The surface this antibody Fv covered on the target, an Rrf2 family transcriptional regulator from Carboxylicivirga, was mostly one helix, with hydrophobic side chains in the middle and basic ones toward either end. Neighbouring helices, strands and loops formed the rim.

Target: MFPKKVHYGLRFLLTLSGVAEGSHLGVAEIAERENISVKFLEAIAVALRKNGLVDVRRGAGGGYSLSKSLKEITLFDVVLVLDEKIDKEIGTEGSNTERAVGRFLLSVRNDYGRLLRRTNLEKLRNYYADENERIMYYI

Starting Fv: VH: QVQLVQSGAEVKKPGASVKVSCKAFGYTFTSDVMHWVRQAPGQGLEWVGWIIIEIDQTNYAQKFQGRVTMTRDTSISTAYMELSRLRSDDTAVYYCARDMFPDGLYYGMAYWGQGTMVTVSS VL: DIQMTQSPSSVSASVGDRVTIACRASQSVNDFLNWYQQRPGKAPQLLIYAASSLHSGVPSRFSGSGSGTDFTLTINSLQPEDFATYYCQQDKRAPETFGGGTKLEIK

Structure prediction before any mutation:
Amino acid sequence: MFPKKVHYGLRFLLTLSGVAEGSHLGVAEIAERENISVKFLEAIAVALRKNGLVDVRRGAGGGYSLSKSLKEITLFDVVLVLDEKIDKEIGTEGSNTERAVGRFLLSVRNDYGRLLRRTNLEKLRNYYADENERIMYYI
Amino acid sequence: QVQLVQSGAEVKKPGASVKVSCKAFGYTFTSDVMHWVRQAPGQGLEWVGWIIIEIDQTNYAQKFQGRVTMTRDTSISTAYMELSRLRSDDTAVYYCARDMFPDGLYYGMAYWGQGTMVTVSS
Amino acid sequence: DIQMTQSPSSVSASVGDRVTIACRASQSVNDFLNWYQQRPGKAPQLLIYAASSLHSGVPSRFSGSGSGTDFTLTINSLQPEDFATYYCQQDKRAPETFGGGTKLEIK
């Protein structure tokens, strides 16, 4: 359902949410921590920056940061940037059958879109916090 | 030497399609954003779109949405732009331009192809 | 979309003059502003990236300044090879829009 780009994009954003305000992380550092290809993650970071989800700072001590808090980023924002299928054209013209099927599929996609828009990435942070509690409790 | 070599000039009729190629030399092709920029005779530069080569991700200017498709073939280090339903006001030189992002940083369109003249006339 | 407005649309100057070209963005692009030179019949060439950073091989008589919405390209001591059209372009957000261009002509 969700492509690898979306999965890695969410891990990238989550990792950035853990840095202090005013701090930045390099892609190579995140890629090493998350065991993701540096080249692939760089390409994802560019897509996210060009679409306003992250900012980049040039020079020594530079790297990426969130452009806004995880509460302000929806799962739809990430999927729209990194999953080209979400906005693929659905035909609603032709015979009565073709129009009916088109409207039906469009309705389902609109419902899916509404679900994604209601889901902000603060929920992702909550799942991450829960996983960290399990690890600490075990030790 | 970084070099971008584009396919030759095309003459097309209205309603046809054109596919321009841009072959990359002298660098690792998958480290790029490849832009396409056009210039009508006597006019300024107009951004058409980009493709992020490594992840096959595109973004198009609104006026071309639905008519343009950008693709790449990494096995031959070549990017493509296809423009369909051509009209006379699509007559322009089409450039590919490389923007690289080593270390996740962005440095502008540093390398340009030589341009491909596309003429649309009846 | 971020609109980029250049002024003037053309300028006439003599060799040795100081020339200033302005570029204004409709909303902040921070320092994500590039300048290109295009000589007649040639592809554009990058002059300046990040508002003020000279691209490799660009003569030091070229300089860029500004941030946010207002940017300036300056040519100190104009040379004969500087007759060209100059474009600003933002790369903060897609679509990566260009200014309308400034044609530099010799008197």

Binder residues carry H: or L: for the heavy or light chain, target residues have no prefix, and numbering is sequential along each chain. All structures and outcomes here were predicted by computer, and none was checked experimentally. Each round was compared with the parent, meaning the best design up to that point.

Round 1 paired H:I55N with L:F32H, and predicted affinity dropped sharply. In the parent, H:Ile55 lay against Lys5, Phe40, Ala43 and Ile44, while L:Phe32 rested on Arg49 and Val56. The variant could not be placed reliably on the target. Making both hydrophobic side chains more polar probably cost useful packing, though their effects could not be separated.

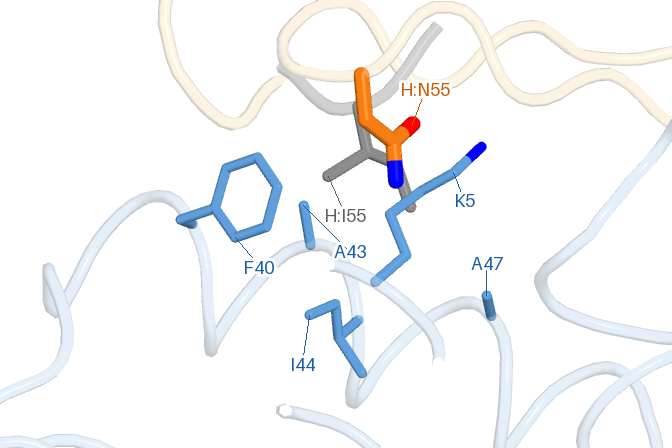
H:I55N overlaid on the parent's pose near Lys5, Phe40 and Ile44, with the old side chain gray, the new one orange and target residues blue. Throughout, dashed lines are the polar contacts of just the one model drawn; the text goes by what most predictions agree on, which may be fewer bonds.

Given H:E54M and H:Y106H in round 2, the variant was expected to surpass the parent in binding, and it became the new parent. H:Met54 touched Lys39, Phe40 and Ala43 as the glutamate had, perhaps without the cost of partly burying a charge. H:His106 kept the backbone hydrogen bond to Arg58, but traded tyrosine's packing on Arg49 for hydrogen bonds to Arg49 and Lys50 and packing on Lys50. H:Leu105 also reached Val56. Either replacement could have supplied the gain.

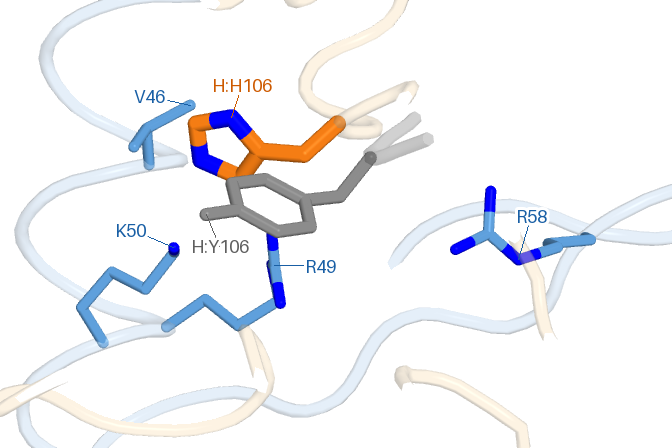
H:Y106H with Val46, Arg49, Lys50 and Arg58.

Round 3 combined H:H106Q and L:A50D, and the computed consequence for complex formation was a large loss. H:His106 had engaged Arg49, Lys50 and Arg58, and L:Ala50 had touched Arg58. An aspartate near that arginine might look attractive, but no dependable complex emerged to show what either new side chain did.

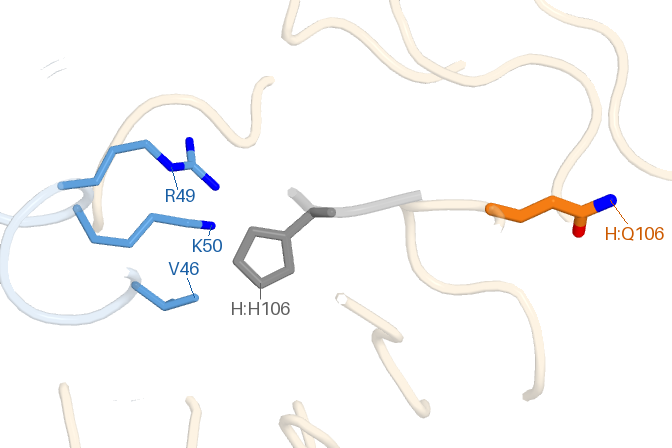
H:H106Q overlaid on the parent's pose beside Val46, Arg49 and Lys50.

For H:S31G in round 4, modelled affinity was similar to that of the parent, which stayed in place. Serine had rested against Lys39 and glycine made no lasting contact, suggesting that this interaction mattered little.

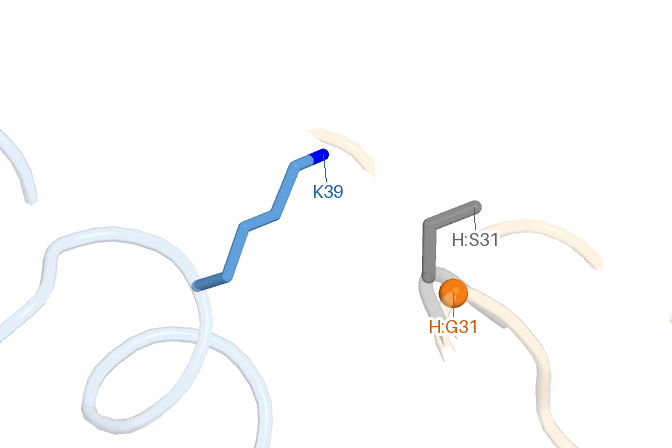
H:S31G beside Lys39.

With H:Q57N, round 5 gave a stronger predicted hit, and the replacement was carried forward. Glutamine had hydrogen-bonded to Lys5 and the Val81 backbone while lying against Leu82 and Glu84. Asparagine kept only the Val81 bond, and the backbone of H:Asp56 picked up Lys5. The shorter amide may have let CDR-H2 settle more comfortably.

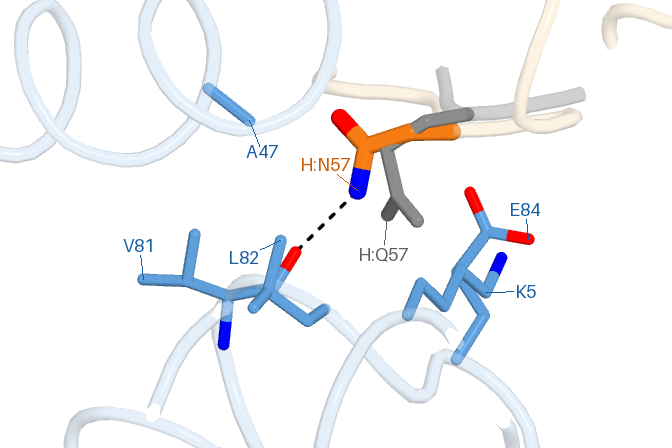
H:Q57N among Lys5, Val81, Leu82 and Glu84.

Under H:F101V and L:E96R in round 6, computed affinity fell steeply. H:Phe101 had covered Glu42, Ala43 and Val46, and L:Glu96 had formed a salt bridge with Lys50. The variant had no trustworthy pose. Plausibly valine covered less of the helix while arginine repelled the lysine.

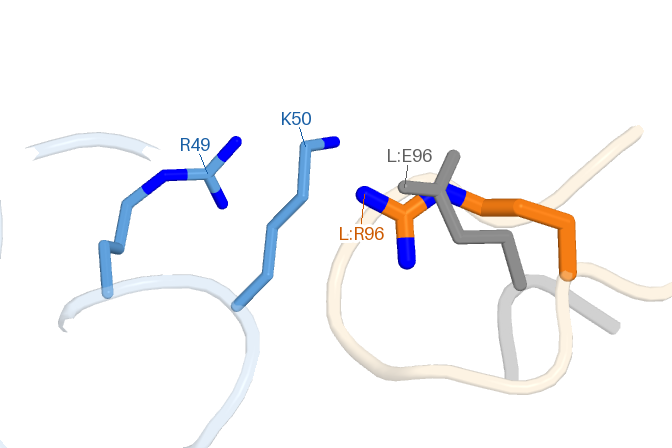
L:E96R beside Arg49 and Lys50.

Given H:I55D, H:D56R, H:H106M and L:R93Q, the round 7 variant was expected to fall far short of the parent. H:Asp55 gained a salt bridge to Lys5 but left the Phe40, Ala43 and Ile44 patch. H:Arg56 lost the backbone bond to Lys5 and only grazed Glu84, and H:Met106 lacked histidine's bond to Arg49. L:Gln93 merely brushed Lys50, whereas arginine had bonded to the Arg49 backbone, touched Gly52 and paired with the target's Asp55. The new salt bridge apparently could not offset these losses.

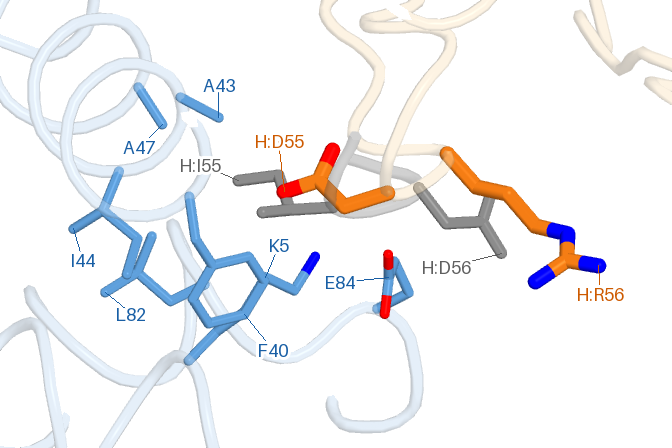
H:I55D and H:D56R with Lys5, Phe40, Ile44 and Glu84.

Round 8 brought L:F32A and L:A50Y, with a large predicted loss in complex formation. L:Phe32 had spanned Arg49, Val56 and Arg58, and alanine held none of them. L:Tyr50 touched Arg58, as the alanine there already had, so the new ring did not seem to substitute for the old one. H:His106 also lost its hold on Arg49 and Lys50.

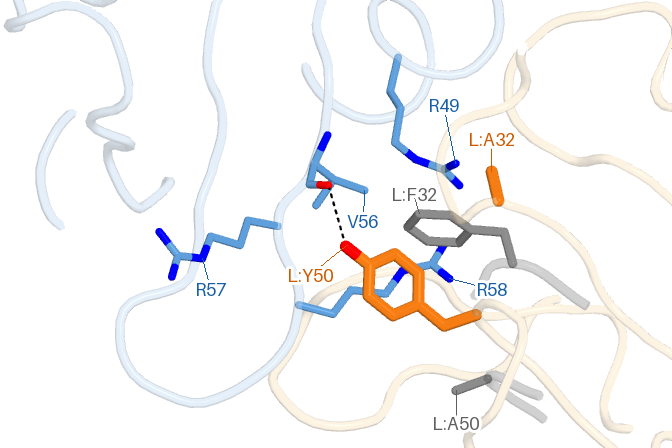
L:F32A and L:A50Y near Arg49, Val56 and Arg58.

For H:N57S in round 9, modelled affinity was lower than the parent's. Serine and asparagine both hydrogen-bonded to the Val81 backbone, so the contacts did not explain the difference.

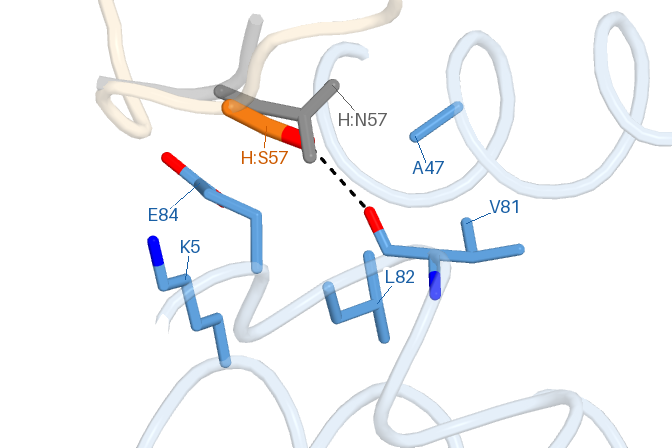
H:N57S with Lys5, Val81 and Glu84.

The round 10 binder, with H:H106Y and H:G108A, was a weaker predicted hit. Tyrosine lay against Arg49 but gave up the hydrogen bonds to Arg49 and Arg58 and the packing on Lys50. Backbone bonds from H:Asp103 to Glu42 and from L:Lys92 to Arg49 also disappeared. Neither H:Gly108 nor H:Ala108 held the target, although removing a glycine could have altered the loop's shape.

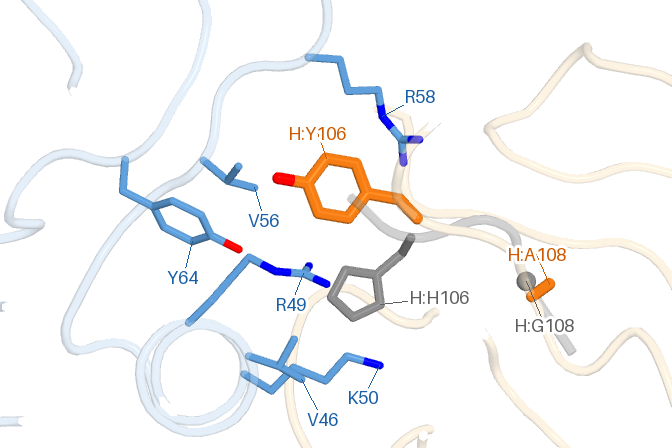
H:H106Y and H:G108A near Val46, Arg49, Lys50 and Arg58.

Under H:I55P alone in round 11, predicted affinity moved far downward. Proline touched Lys5, Ala47 and Leu82 instead of Phe40, Ala43 and Ile44. Its own backbone and that of H:Asp56 no longer bonded to Lys5, and H:Thr58 lost its backbone bond to Glu84. Proline restricts backbone geometry, so it probably disturbed the loop as well as removing isoleucine's hydrophobic fit.

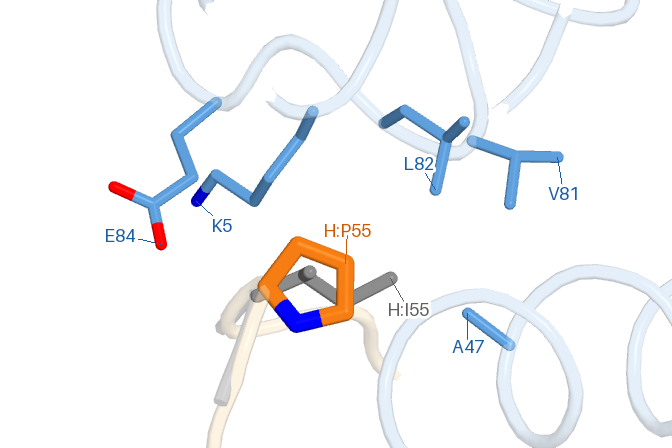
H:I55P near Lys5, Ala47 and Leu82, with the parent overlaid on the variant's pose.

Given H:M54E and H:H106Y in round 12, the variant was expected to fall short of the parent. Glutamate kept methionine's neighbours, Lys39, Phe40 and Ala43. Tyrosine kept the backbone bond to Arg58 but left Lys50 and packed against Arg49 without hydrogen-bonding to it. This reversal agreed with round 2, again without separating the two positions.

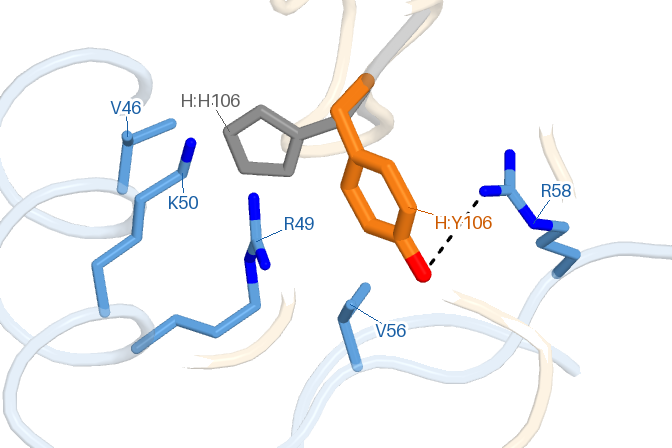
H:H106Y with Arg49, Lys50 and Arg58.

Round 13 joined H:I52W to H:N57I, and the computed effect on complex formation was a large loss. H:Ile52 had touched Ala43 and Ala47, while tryptophan reached only Ala43. H:Ile57 exchanged the Val81 hydrogen bond for packing against Lys5, Ala47 and Leu82. H:Met54 also came off Ala43 and H:Phe101 off Glu42, so extra bulk against the helix may have compounded the missing bond.

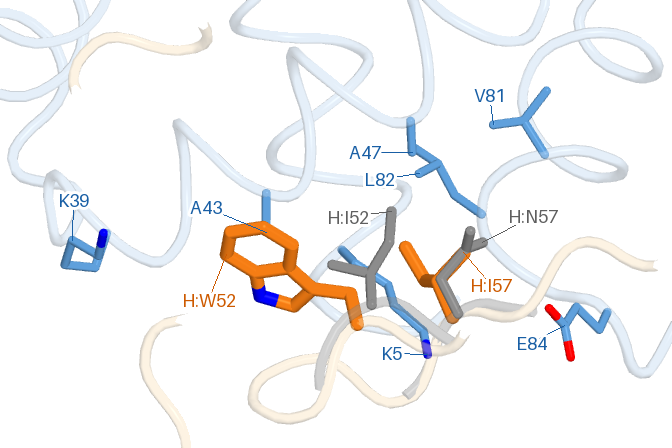
H:I52W and H:N57I among Lys5, Ala43, Ala47, Val81 and Leu82.

For H:P102V, H:H106Y, H:Y107E and L:D91T in round 14, predicted affinity was far higher, and this variant became the parent. H:Glu107 formed a salt bridge with Arg58, where tyrosine had made no stable contact. H:Tyr106 lay on Val46, away from histidine's partners, and L:Thr91 made its backbone bond to Lys50 instead of Arg49. H:Val102 lost proline's faint touch on Glu42, and H:Phe101 left Ala43 and Val46. The salt bridge was an appealing explanation, but no replacement was isolated. Since H:H106Y had also appeared in weaker variants, its effect may have depended on the surrounding loop.

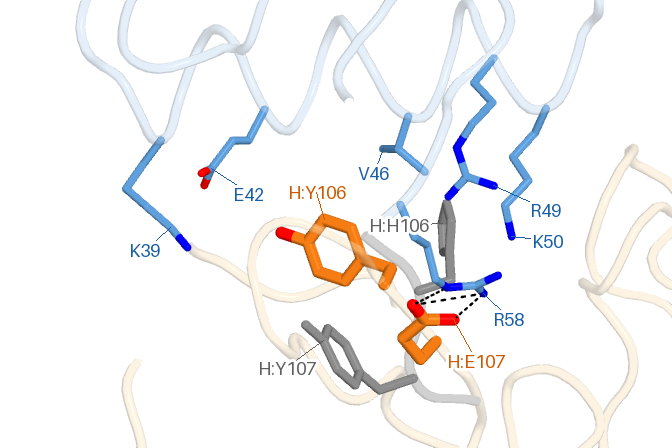
H:H106Y and H:Y107E with Val46, Arg49, Lys50 and Arg58.

With H:I52M, H:D56G, H:E107P and L:R93Q, round 15 gave a far weaker predicted hit. In the parent, H:Ile52 had covered Ala43, Val46 and Ala47, the H:Asp56 backbone had bonded to Lys5, and H:Glu107 and L:Arg93 had paired with the target's Arg58 and Asp55 respectively. No convincing binding arrangement was found, perhaps because several anchors changed at once.

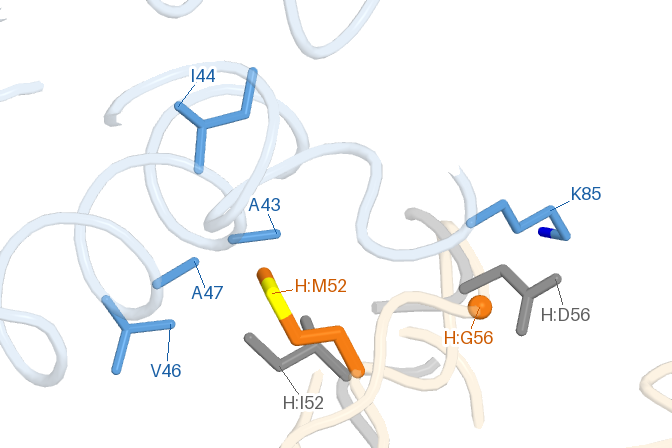
H:I52M and H:D56G overlaid on the parent's pose near Ala43, Val46 and Ala47.

Under H:D99E and L:A94S in round 16, modelled affinity moved downward. The longer H:Glu99 formed a salt bridge with Lys50, which aspartate had scarcely reached, and L:Ser94 preserved alanine's backbone bond to that lysine. Elsewhere, H:Asn57 switched from Glu84 to Lys5, H:Asp56 released Lys5 and H:Leu105 left Val56, while H:Phe101 and H:Tyr106 gained packing. These shifts may have outweighed the added charge pair.

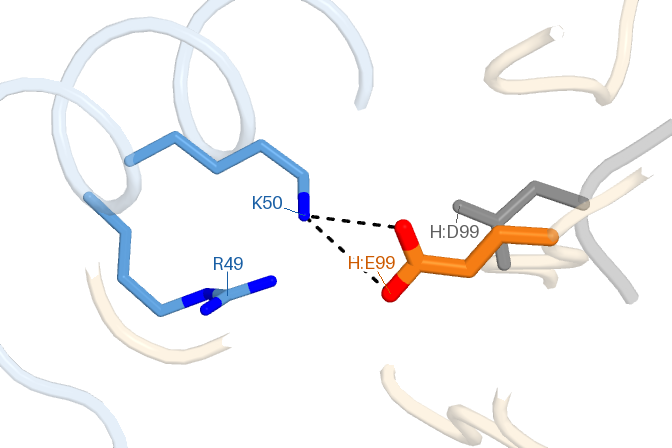
H:D99E beside Arg49 and Lys50.

The best design overall came from round 14 and was predicted to bind far better than the start, with a confidently modelled interface. It carried H:E54M, H:Q57N, H:P102V, H:Y107E and L:D91T, with the original H:Tyr106 restored.

Final Fv: VH: QVQLVQSGAEVKKPGASVKVSCKAFGYTFTSDVMHWVRQAPGQGLEWVGWIIIMIDNTNYAQKFQGRVTMTRDTSISTAYMELSRLRSDDTAVYYCARDMFVDGLYEGMAYWGQGTMVTVSS VL: DIQMTQSPSSVSASVGDRVTIACRASQSVNDFLNWYQQRPGKAPQLLIYAASSLHSGVPSRFSGSGSGTDFTLTINSLQPEDFATYYCQQTKRAPETFGGGTKLEIK

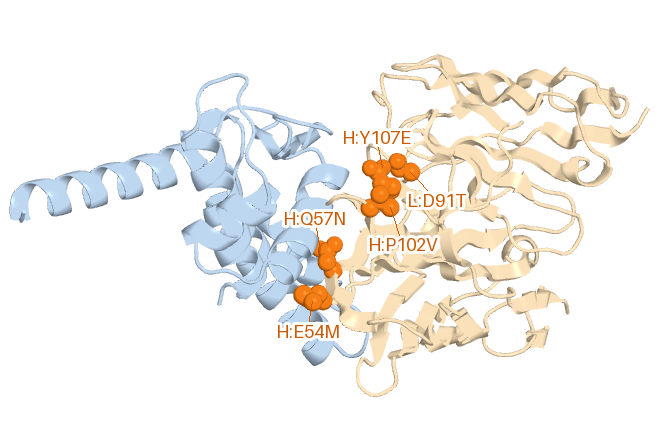
The whole final complex, with the target pale blue, the binder pale orange and side chains that differ from the start as orange spheres.

For this target, the predictions favored medium-sized hydrophobic side chains along the helix from Lys39 to Ala47, supplied by H:Ile52, H:Met54 and H:Ile55. Beside them, they favored a CDR-H2 backbone able to bond to Lys5 and Glu84, with H:Asn57 preferred over glutamine or serine. The best design met the charged rim with opposite charges, H:Glu107 and L:Asp31 at Arg58, L:Glu96 at Lys50 and L:Arg93 at the target's Asp55, and kept the aromatic L:Phe32 over Val56 and Arg58.

The clearest thing to avoid was proline in place of H:Ile55. Combined replacements also argued against polar residues there, tryptophan in place of H:Ile52, shrinking L:Phe32 and reversing the charge of L:Glu96. A new salt bridge did not guarantee better predicted binding, so it was best judged together with the packing and backbone bonds that changed around it.